Student: What is the target?

Tutor: A nucleotidyltransferase family protein from a Chloroflexaceae bacterium, possibly just one domain of it.

Student: Here is its sequence: MPFPPAWEIARVARRLQEQLPDLIQRYHIRSLGVFGSYTRNEQRSESDLDVLVEFDDIWQQSLLTVAALKHEISDLLGVRVDLVLRDGLRPGIGERIVEEVVWL

And here is the starting minibinder, 80 residues long: MSLRERYRRLLEKLEENPSPEDMRELFEFVIELLSSSEVSAEFAEYRDDVKDLIYTQFEQGYEDPTAFLNLFKNTYKALQ

Where do they meet?

Tutor: The binder's third and fourth helices, and the loop between them, cover the target from Trp59 to His71, along with the strand and loop from Leu83 to Arg90. All structures and outcomes here are computed, with no experimental confirmation. Each design makes swaps in the baseline, the best binder so far.

Student: Take phenylalanine in place of Leu53, valine in place of Leu71 and lysine in place of Phe72. Leu53 touches target Val66 and Leu83, Leu71 covers Gln61 through Leu63, and Phe72 meets Leu63. What happens to predicted affinity?

Tutor: It falls. Phe53 reaches target Leu63, Val66 and Leu85, but Val71 only grazes Leu63 and Lys72 makes no lasting contact. Thinner cover around Leu63 may be responsible, though no swap is isolated.

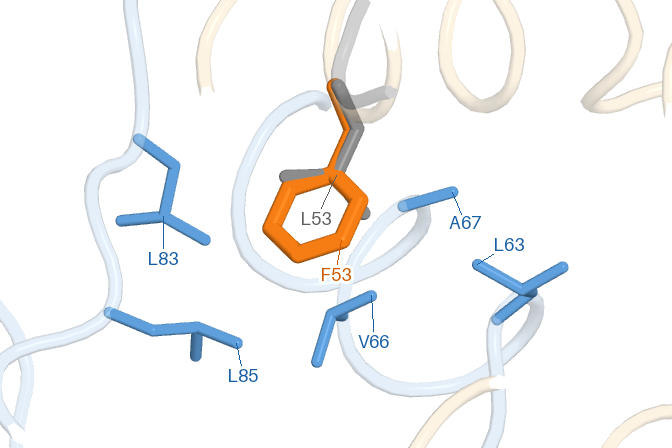
Phenylalanine in place of Leu53 near target Leu63, Val66 and Leu85, with the old side chain gray, the new orange and target residues blue. In every panel, a dashed line is a polar contact in that particular model; the discussion ignores those that don't recur across predictions.

Student: Binder Asp49 makes a salt bridge with target Lys70 and a hydrogen bond with His71. How does threonine in its place change affinity?

Tutor: It probably leaves it unchanged. Thr49 gives up both links and rests against target Ala67 and Lys70. A new salt bridge from binder Asp52 to target Arg80 may compensate. The baseline stays.

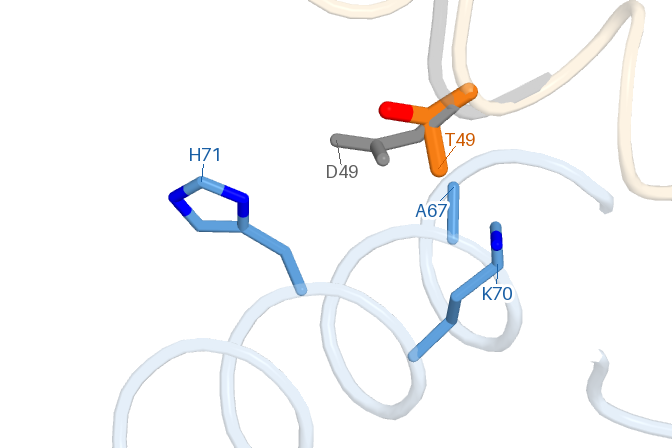
Threonine in place of Asp49, beside target Ala67, Lys70 and His71.

Student: Binder Val30 just brushes target Leu63. Give me a call on leucine in its place: keep, cut or indifferent?

Tutor: Indifferent; predicted binding is flat, so valine stays. The longer side chain still only skims Leu63.

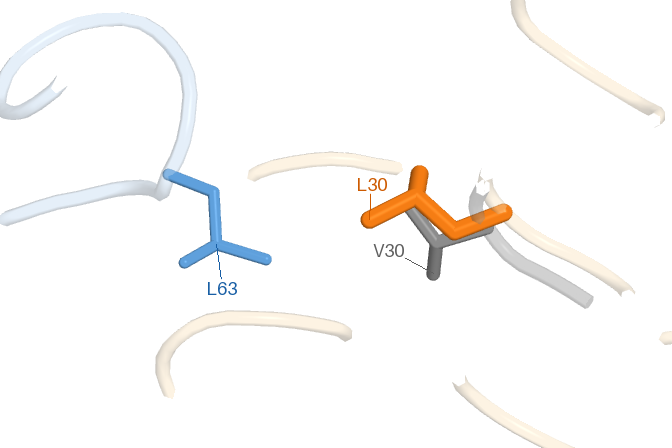
Leucine in place of Val30, near target Leu63.

Student: Now phenylalanine in place of Gln57, asparagine in place of Asp64 and aspartate in place of Phe68. Gln57 hydrogen-bonds to the backbone of target Leu83 and Leu85, Asp64 grazes Gly88, and Phe68 has no regular partner. Does this design retain less affinity?

Tutor: No, it is predicted to retain about the same, and the baseline stands. Phe57 lies against target Leu63 and Leu85, Asn64 bonds to the Asp87 backbone, and Asp68 brushes Gly88. Gains and losses may cancel.

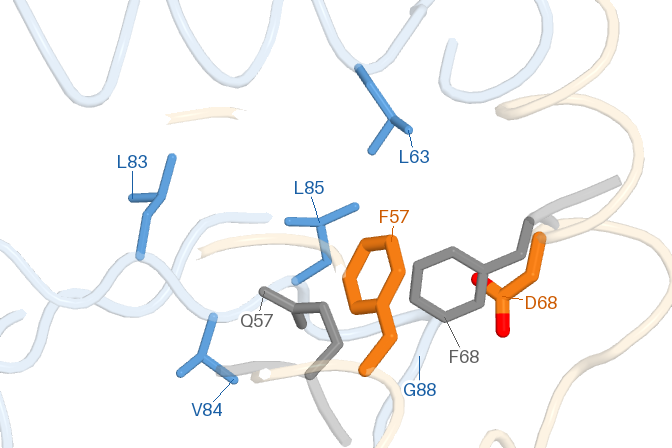
Phenylalanine in place of Gln57 and aspartate in place of Phe68, with target Leu63, Leu85 and Gly88.

Student: Binder Phe43 leans on target Leu64. Does methionine in its place weaken or strengthen binding?

Tutor: Neither; predicted binding is steady, and phenylalanine stays. Methionine keeps that contact, suggesting that a nonpolar chain serves as well as a ring.

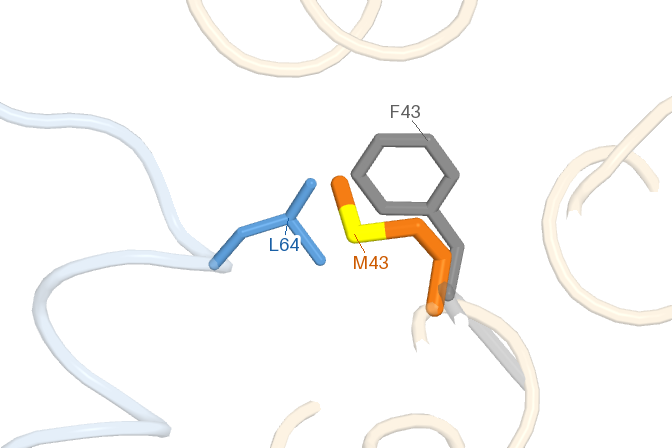
Methionine in place of Phe43, beside target Leu64.

Student: Consider tryptophan in place of Val30, isoleucine in place of Ala67 and tyrosine in place of Leu71. The old residues respectively graze target Leu63, graze Trp59, and cover Gln61 through Leu63. Describe the change in predicted affinity.

Tutor: It falls. Trp30 finds no partner, Ile67 meets target Ile58 and Asp87, and Tyr71 adds Val66, Leu85 and a hydrogen bond to Asp87. These gains don't explain the decline, though three larger side chains might strain the fit.

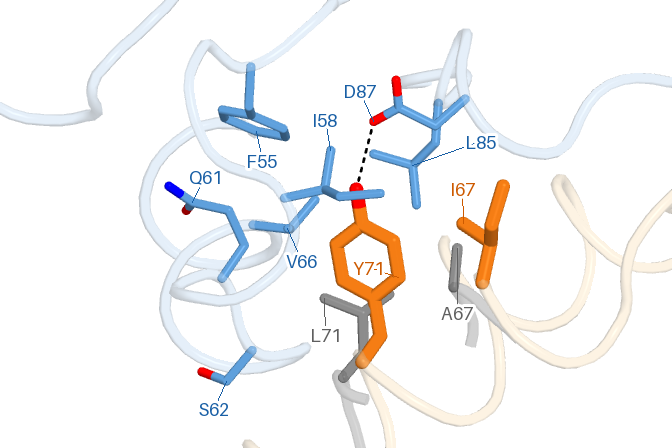
Tyrosine in place of Leu71 and isoleucine in place of Ala67, among target Ile58, Val66, Leu85 and Asp87.

Student: How does alanine in place of Gln57, which bonds to the backbone of the target's strand, change affinity?

Tutor: It probably leaves it unchanged, so glutamine stays. Ala57 loses touch with the target while other binder residues pick up contacts. Those hydrogen bonds seem dispensable, perhaps because they only replace bonds to water.

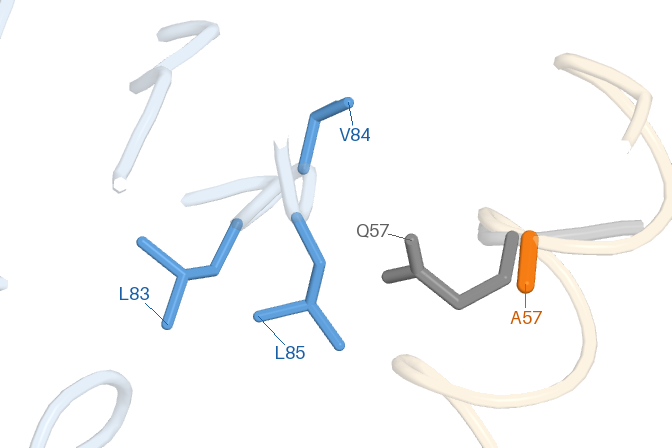
Alanine in place of Gln57, facing target Leu83, Val84 and Leu85.

Student: Binder Tyr46 rests on target Ala68. Leucine in its place: keep, cut or indifferent?

Tutor: Keep; predicted binding improves, making this the baseline. Leu46 touches target Leu64 as well as Ala68, and binder Leu53 gains target Ala67. A compact, branched side chain likely fits this nonpolar helix face better.

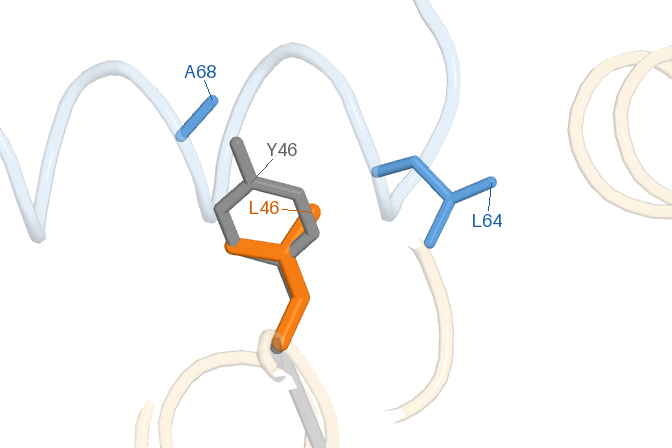
Leucine in place of Tyr46, against target Leu64 and Ala68.

Student: Next, tryptophan in place of Gln57, threonine in place of Leu71 and tyrosine in place of Thr75. Gln57 holds the target's strand, Leu71 covers Gln61 through Leu63, and Thr75 touches Leu64 and bonds to the Leu63 backbone. Does this design retain less affinity?

Tutor: Yes, far less in the prediction. No reliable bound arrangement emerges, so there are no contacts to read. Disrupting the fit around target Leu63 is one possible cause.

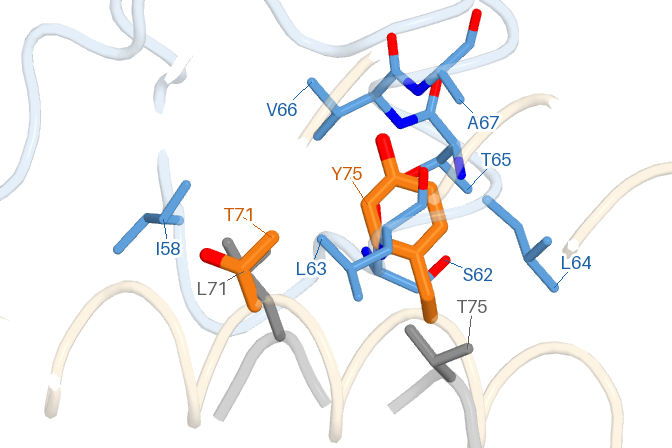
Threonine in place of Leu71 and tyrosine in place of Thr75, laid onto the earlier pose near target Ser62, Leu63 and Leu64.

Student: Take leucine in place of Asp64, which grazes target Gly88, and aspartate in place of Asn74, which bonds to the backbone of target Trp59 and Gln61. Do they weaken or strengthen binding?

Tutor: They weaken predicted binding. The new leucine has no steady partner, and Asp74 bonds to target Ser62 instead. Binder Thr75 also loses target Leu63 and Leu64. Aspartate cannot donate hydrogen bonds to backbone carbonyls as asparagine can, which may contribute.

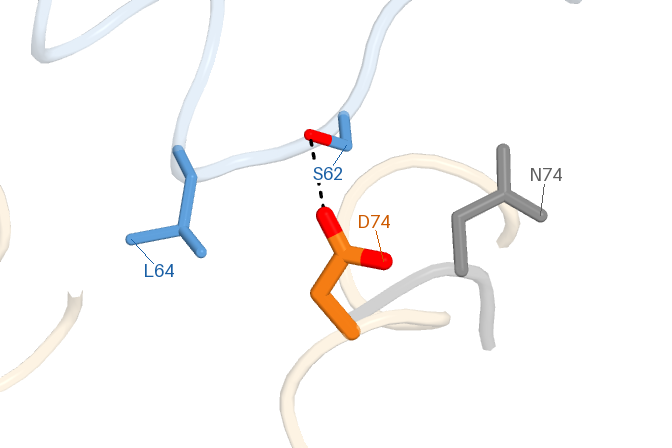
Aspartate in place of Asn74 near target Ser62 and Leu64, with the old binder laid onto the new pose.

Student: What does isoleucine in place of Asn74, with those same backbone bonds at stake, do to predicted affinity?

Tutor: It falls. Ile74 lies along target Trp59 through Ser62 without hydrogen bonding, and binder Asn70 loses its bond to Trp59 too. This exposed backbone apparently prefers an amide to nonpolar contact.

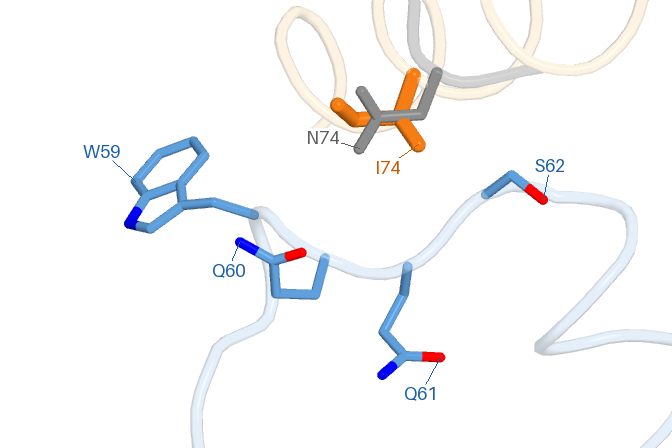
Isoleucine in place of Asn74, alongside target Trp59 through Ser62.

Student: Now arginine in place of Thr66, glutamate in place of Lys77 and glutamine in place of Ala78. Thr66 touches target Trp59, Lys77 has no regular partner, and Ala78 skims Leu64. How does affinity change?

Tutor: It probably rises, and all three enter the baseline. Arg66 only brushes target Trp59 and Glu77 stays clear, while Gln78 bonds to Ser62 and rests on Leu64. Glutamine's reach is a plausible explanation, but it isn't tested alone.

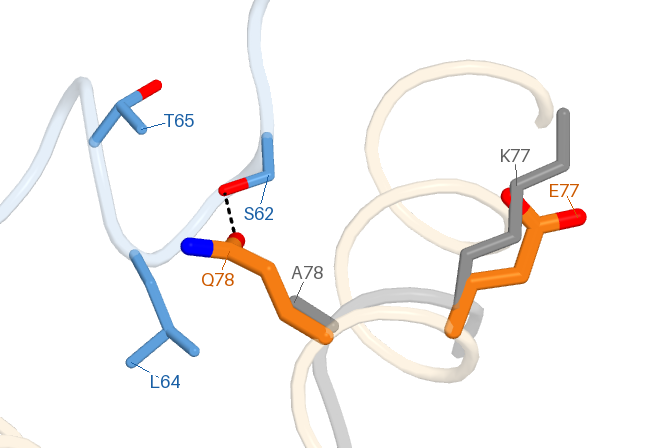
Glutamine in place of Ala78 and glutamate in place of Lys77, near target Ser62, Leu64 and Thr65.

Student: On this baseline, Asp49 still engages target Lys70 and His71. Threonine in its place: keep, cut or indifferent?

Tutor: Cut; predicted binding worsens. Thr49 again meets target Ala67 and Lys70, but now binder Asp52 also loses a salt bridge to Lys70, and Leu46 loses His71. The cost of a swap seems to depend on its neighbors.

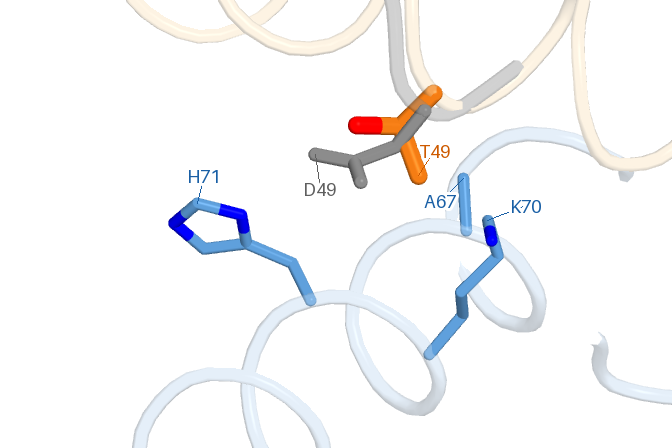
Threonine in place of Asp49, facing target Ala67, Lys70 and His71.

Student: Consider tyrosine in place of Asp49, glutamate in place of Gly61 and histidine in place of Leu71. Asp49 holds target Lys70 and His71, Gly61 skims Gly88 and Arg90, and Leu71 covers Ile58 and Gln61 through Leu63. Does this design retain less affinity?

Tutor: Yes, it is expected to retain far less. Its placement on the target is too uncertain to interpret. Removing a salt bridge and a nonpolar anchor together could be the reason.

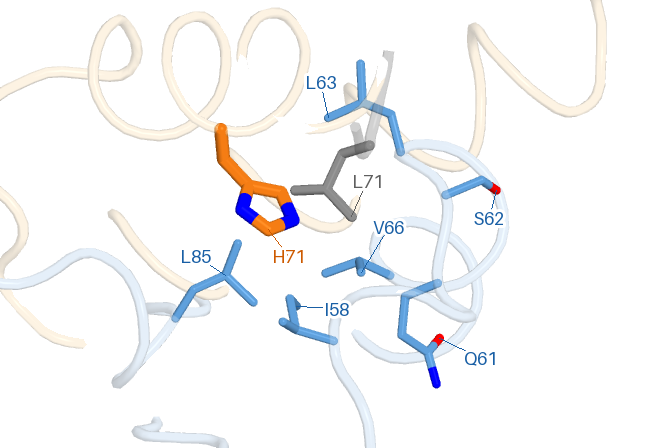
Histidine in place of Leu71, laid onto the earlier pose near target Ile58, Leu63 and Leu85.

Student: Binder Gln60 touches target Val84. Does threonine in its place weaken or strengthen binding?

Tutor: Neither, by the prediction, so glutamine stays. Threonine keeps the Val84 contact, suggesting the extra length adds little.

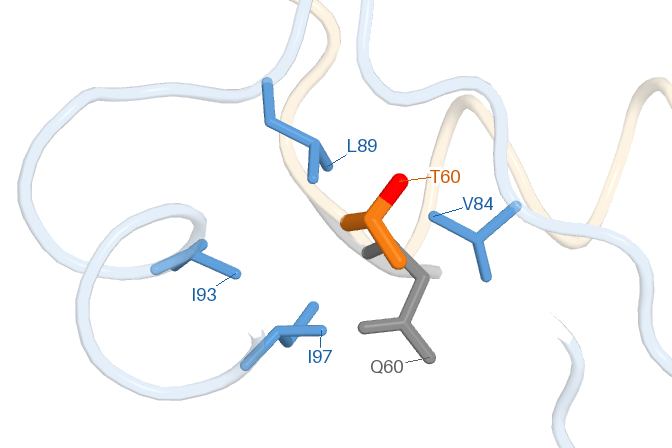
Threonine in place of Gln60, near target Val84, Leu89 and Ile93.

Student: Take glycine in place of Glu63 and valine in place of Ala67. Glu63 has a salt bridge to target Arg90 and a backbone bond to Gly88, while Ala67 grazes Trp59. Describe the change in predicted affinity.

Tutor: It rises, and both join the baseline. Gly63 bonds to target Arg90 through its backbone, and Val67 nestles against Trp59 and Gly88. A more pliable loop, fuller packing or both may outweigh the lost salt bridge.

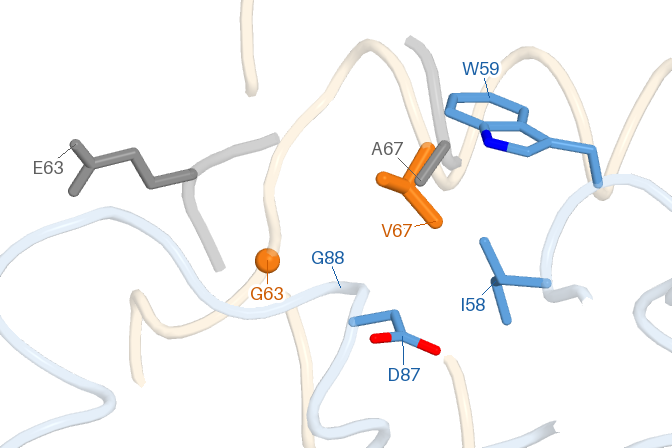
Glycine in place of Glu63 and valine in place of Ala67 near target Trp59 and Gly88, with the old binder laid onto the new pose.

Student: Binder Leu34 makes only glancing contact with target Leu64. How does phenylalanine in its place change affinity?

Tutor: It probably lowers it. The ring reaches target Leu64, but binder Leu46 loses that residue and Val50 loses target Leu63. The added bulk may displace useful neighbors.

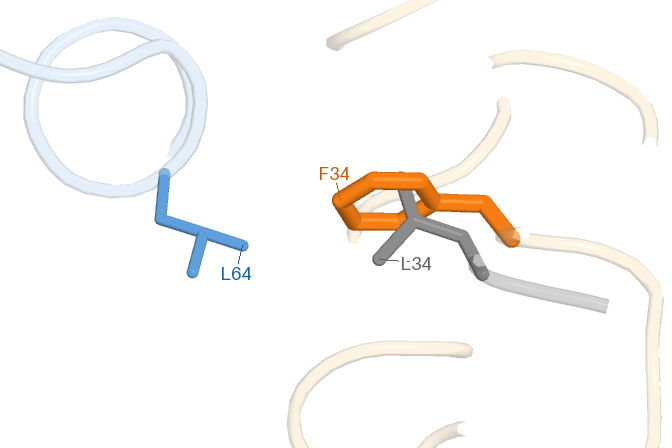
Phenylalanine in place of Leu34, beside target Leu64.

Student: Now aspartate in place of Phe27, glutamate in place of Leu46 and isoleucine in place of Gln60. Only Leu46 has steady contacts, with target Leu64, Ala67, Ala68 and His71. Keep, cut or indifferent?

Tutor: Cut; predicted binding worsens. Asp27 stays clear, Ile60 meets target Val84 and Arg90, and Glu46 retains only Leu64. Charge on that nonpolar patch is a likely cost, though losing Phe27 could also unsettle the binder's fold.

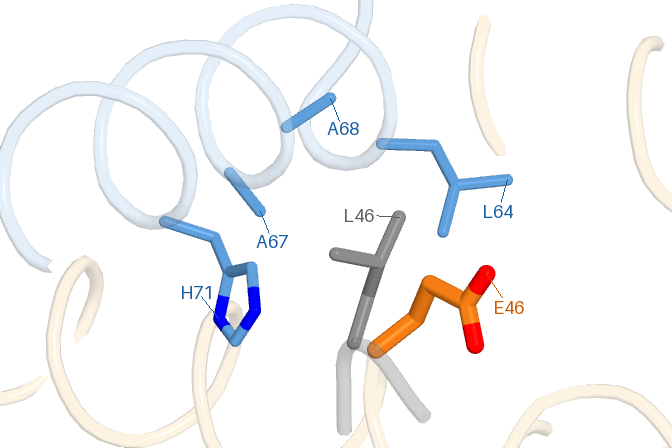
Glutamate in place of Leu46, opposite target Leu64, Ala67, Ala68 and His71.

Student: With arginine in place of Leu71, which covers target Gln61 through Leu63, does the design retain less affinity?

Tutor: Yes, it is predicted to retain less. Arg71 gains a salt bridge to target Asp87, a bond to the Gln61 backbone and contact with Leu85. However, it leaves Leu63, and binder Asn70 releases Trp59. Leucine's close fit appears to be worth more.

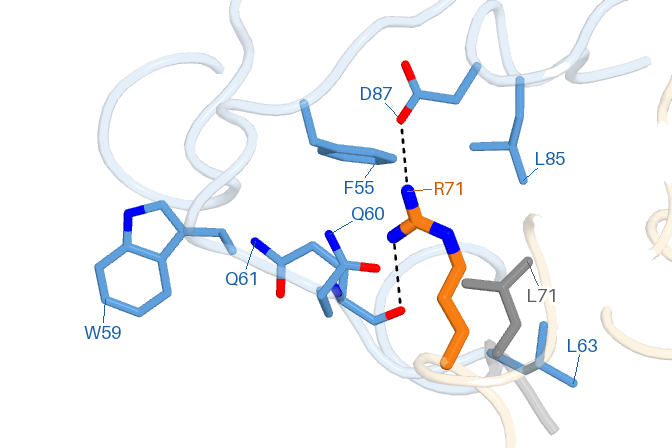
Arginine in place of Leu71, among target Gln61, Leu63, Leu85 and Asp87.

Student: Which design is best overall?

Tutor: The one carrying Leu46, Gly63, Arg66, Val67, Glu77 and Gln78. It has a confidently modelled interface and far better predicted binding than the start: MSLRERYRRLLEKLEENPSPEDMRELFEFVIELLSSSEVSAEFAELRDDVKDLIYTQFEQGYGDPRVFLNLFKNTYEQLQ

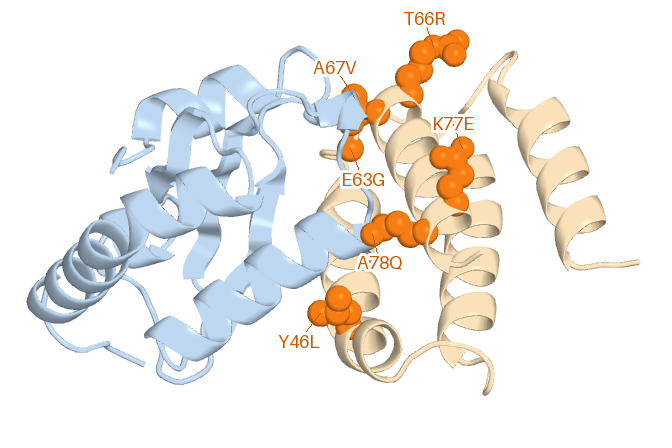
The final complex, with the target pale blue, the binder pale orange and side chains that differ from the start as orange spheres.

Student: So what does this target want from a binder?

Tutor: The predictions favor well-fitted nonpolar side chains around target Leu63 and Leu64, especially leucine at binder positions 46 and 71. Every design replacing Leu71 fares worse, though only arginine is tried alone.

Around that core, they favor the binder's Asn74 amide against the target backbone and Asp49 beside target Lys70 and His71. Binder Thr75 and Gln78 offer hydrogen bonds near target Ser62 and Leu63, while Gly63 and Val67 suit the region around target Trp59 and Arg90. Gln78, Gly63 and Val67 are supported only in combinations. Binder positions 43, 57 and 60 tolerate some variety.

The predictions argue against a ring at binder position 34, giving up the amide at 74, and charge at 71 or, less certainly, 46. Avoid adding contacts that cost the neighbors theirs.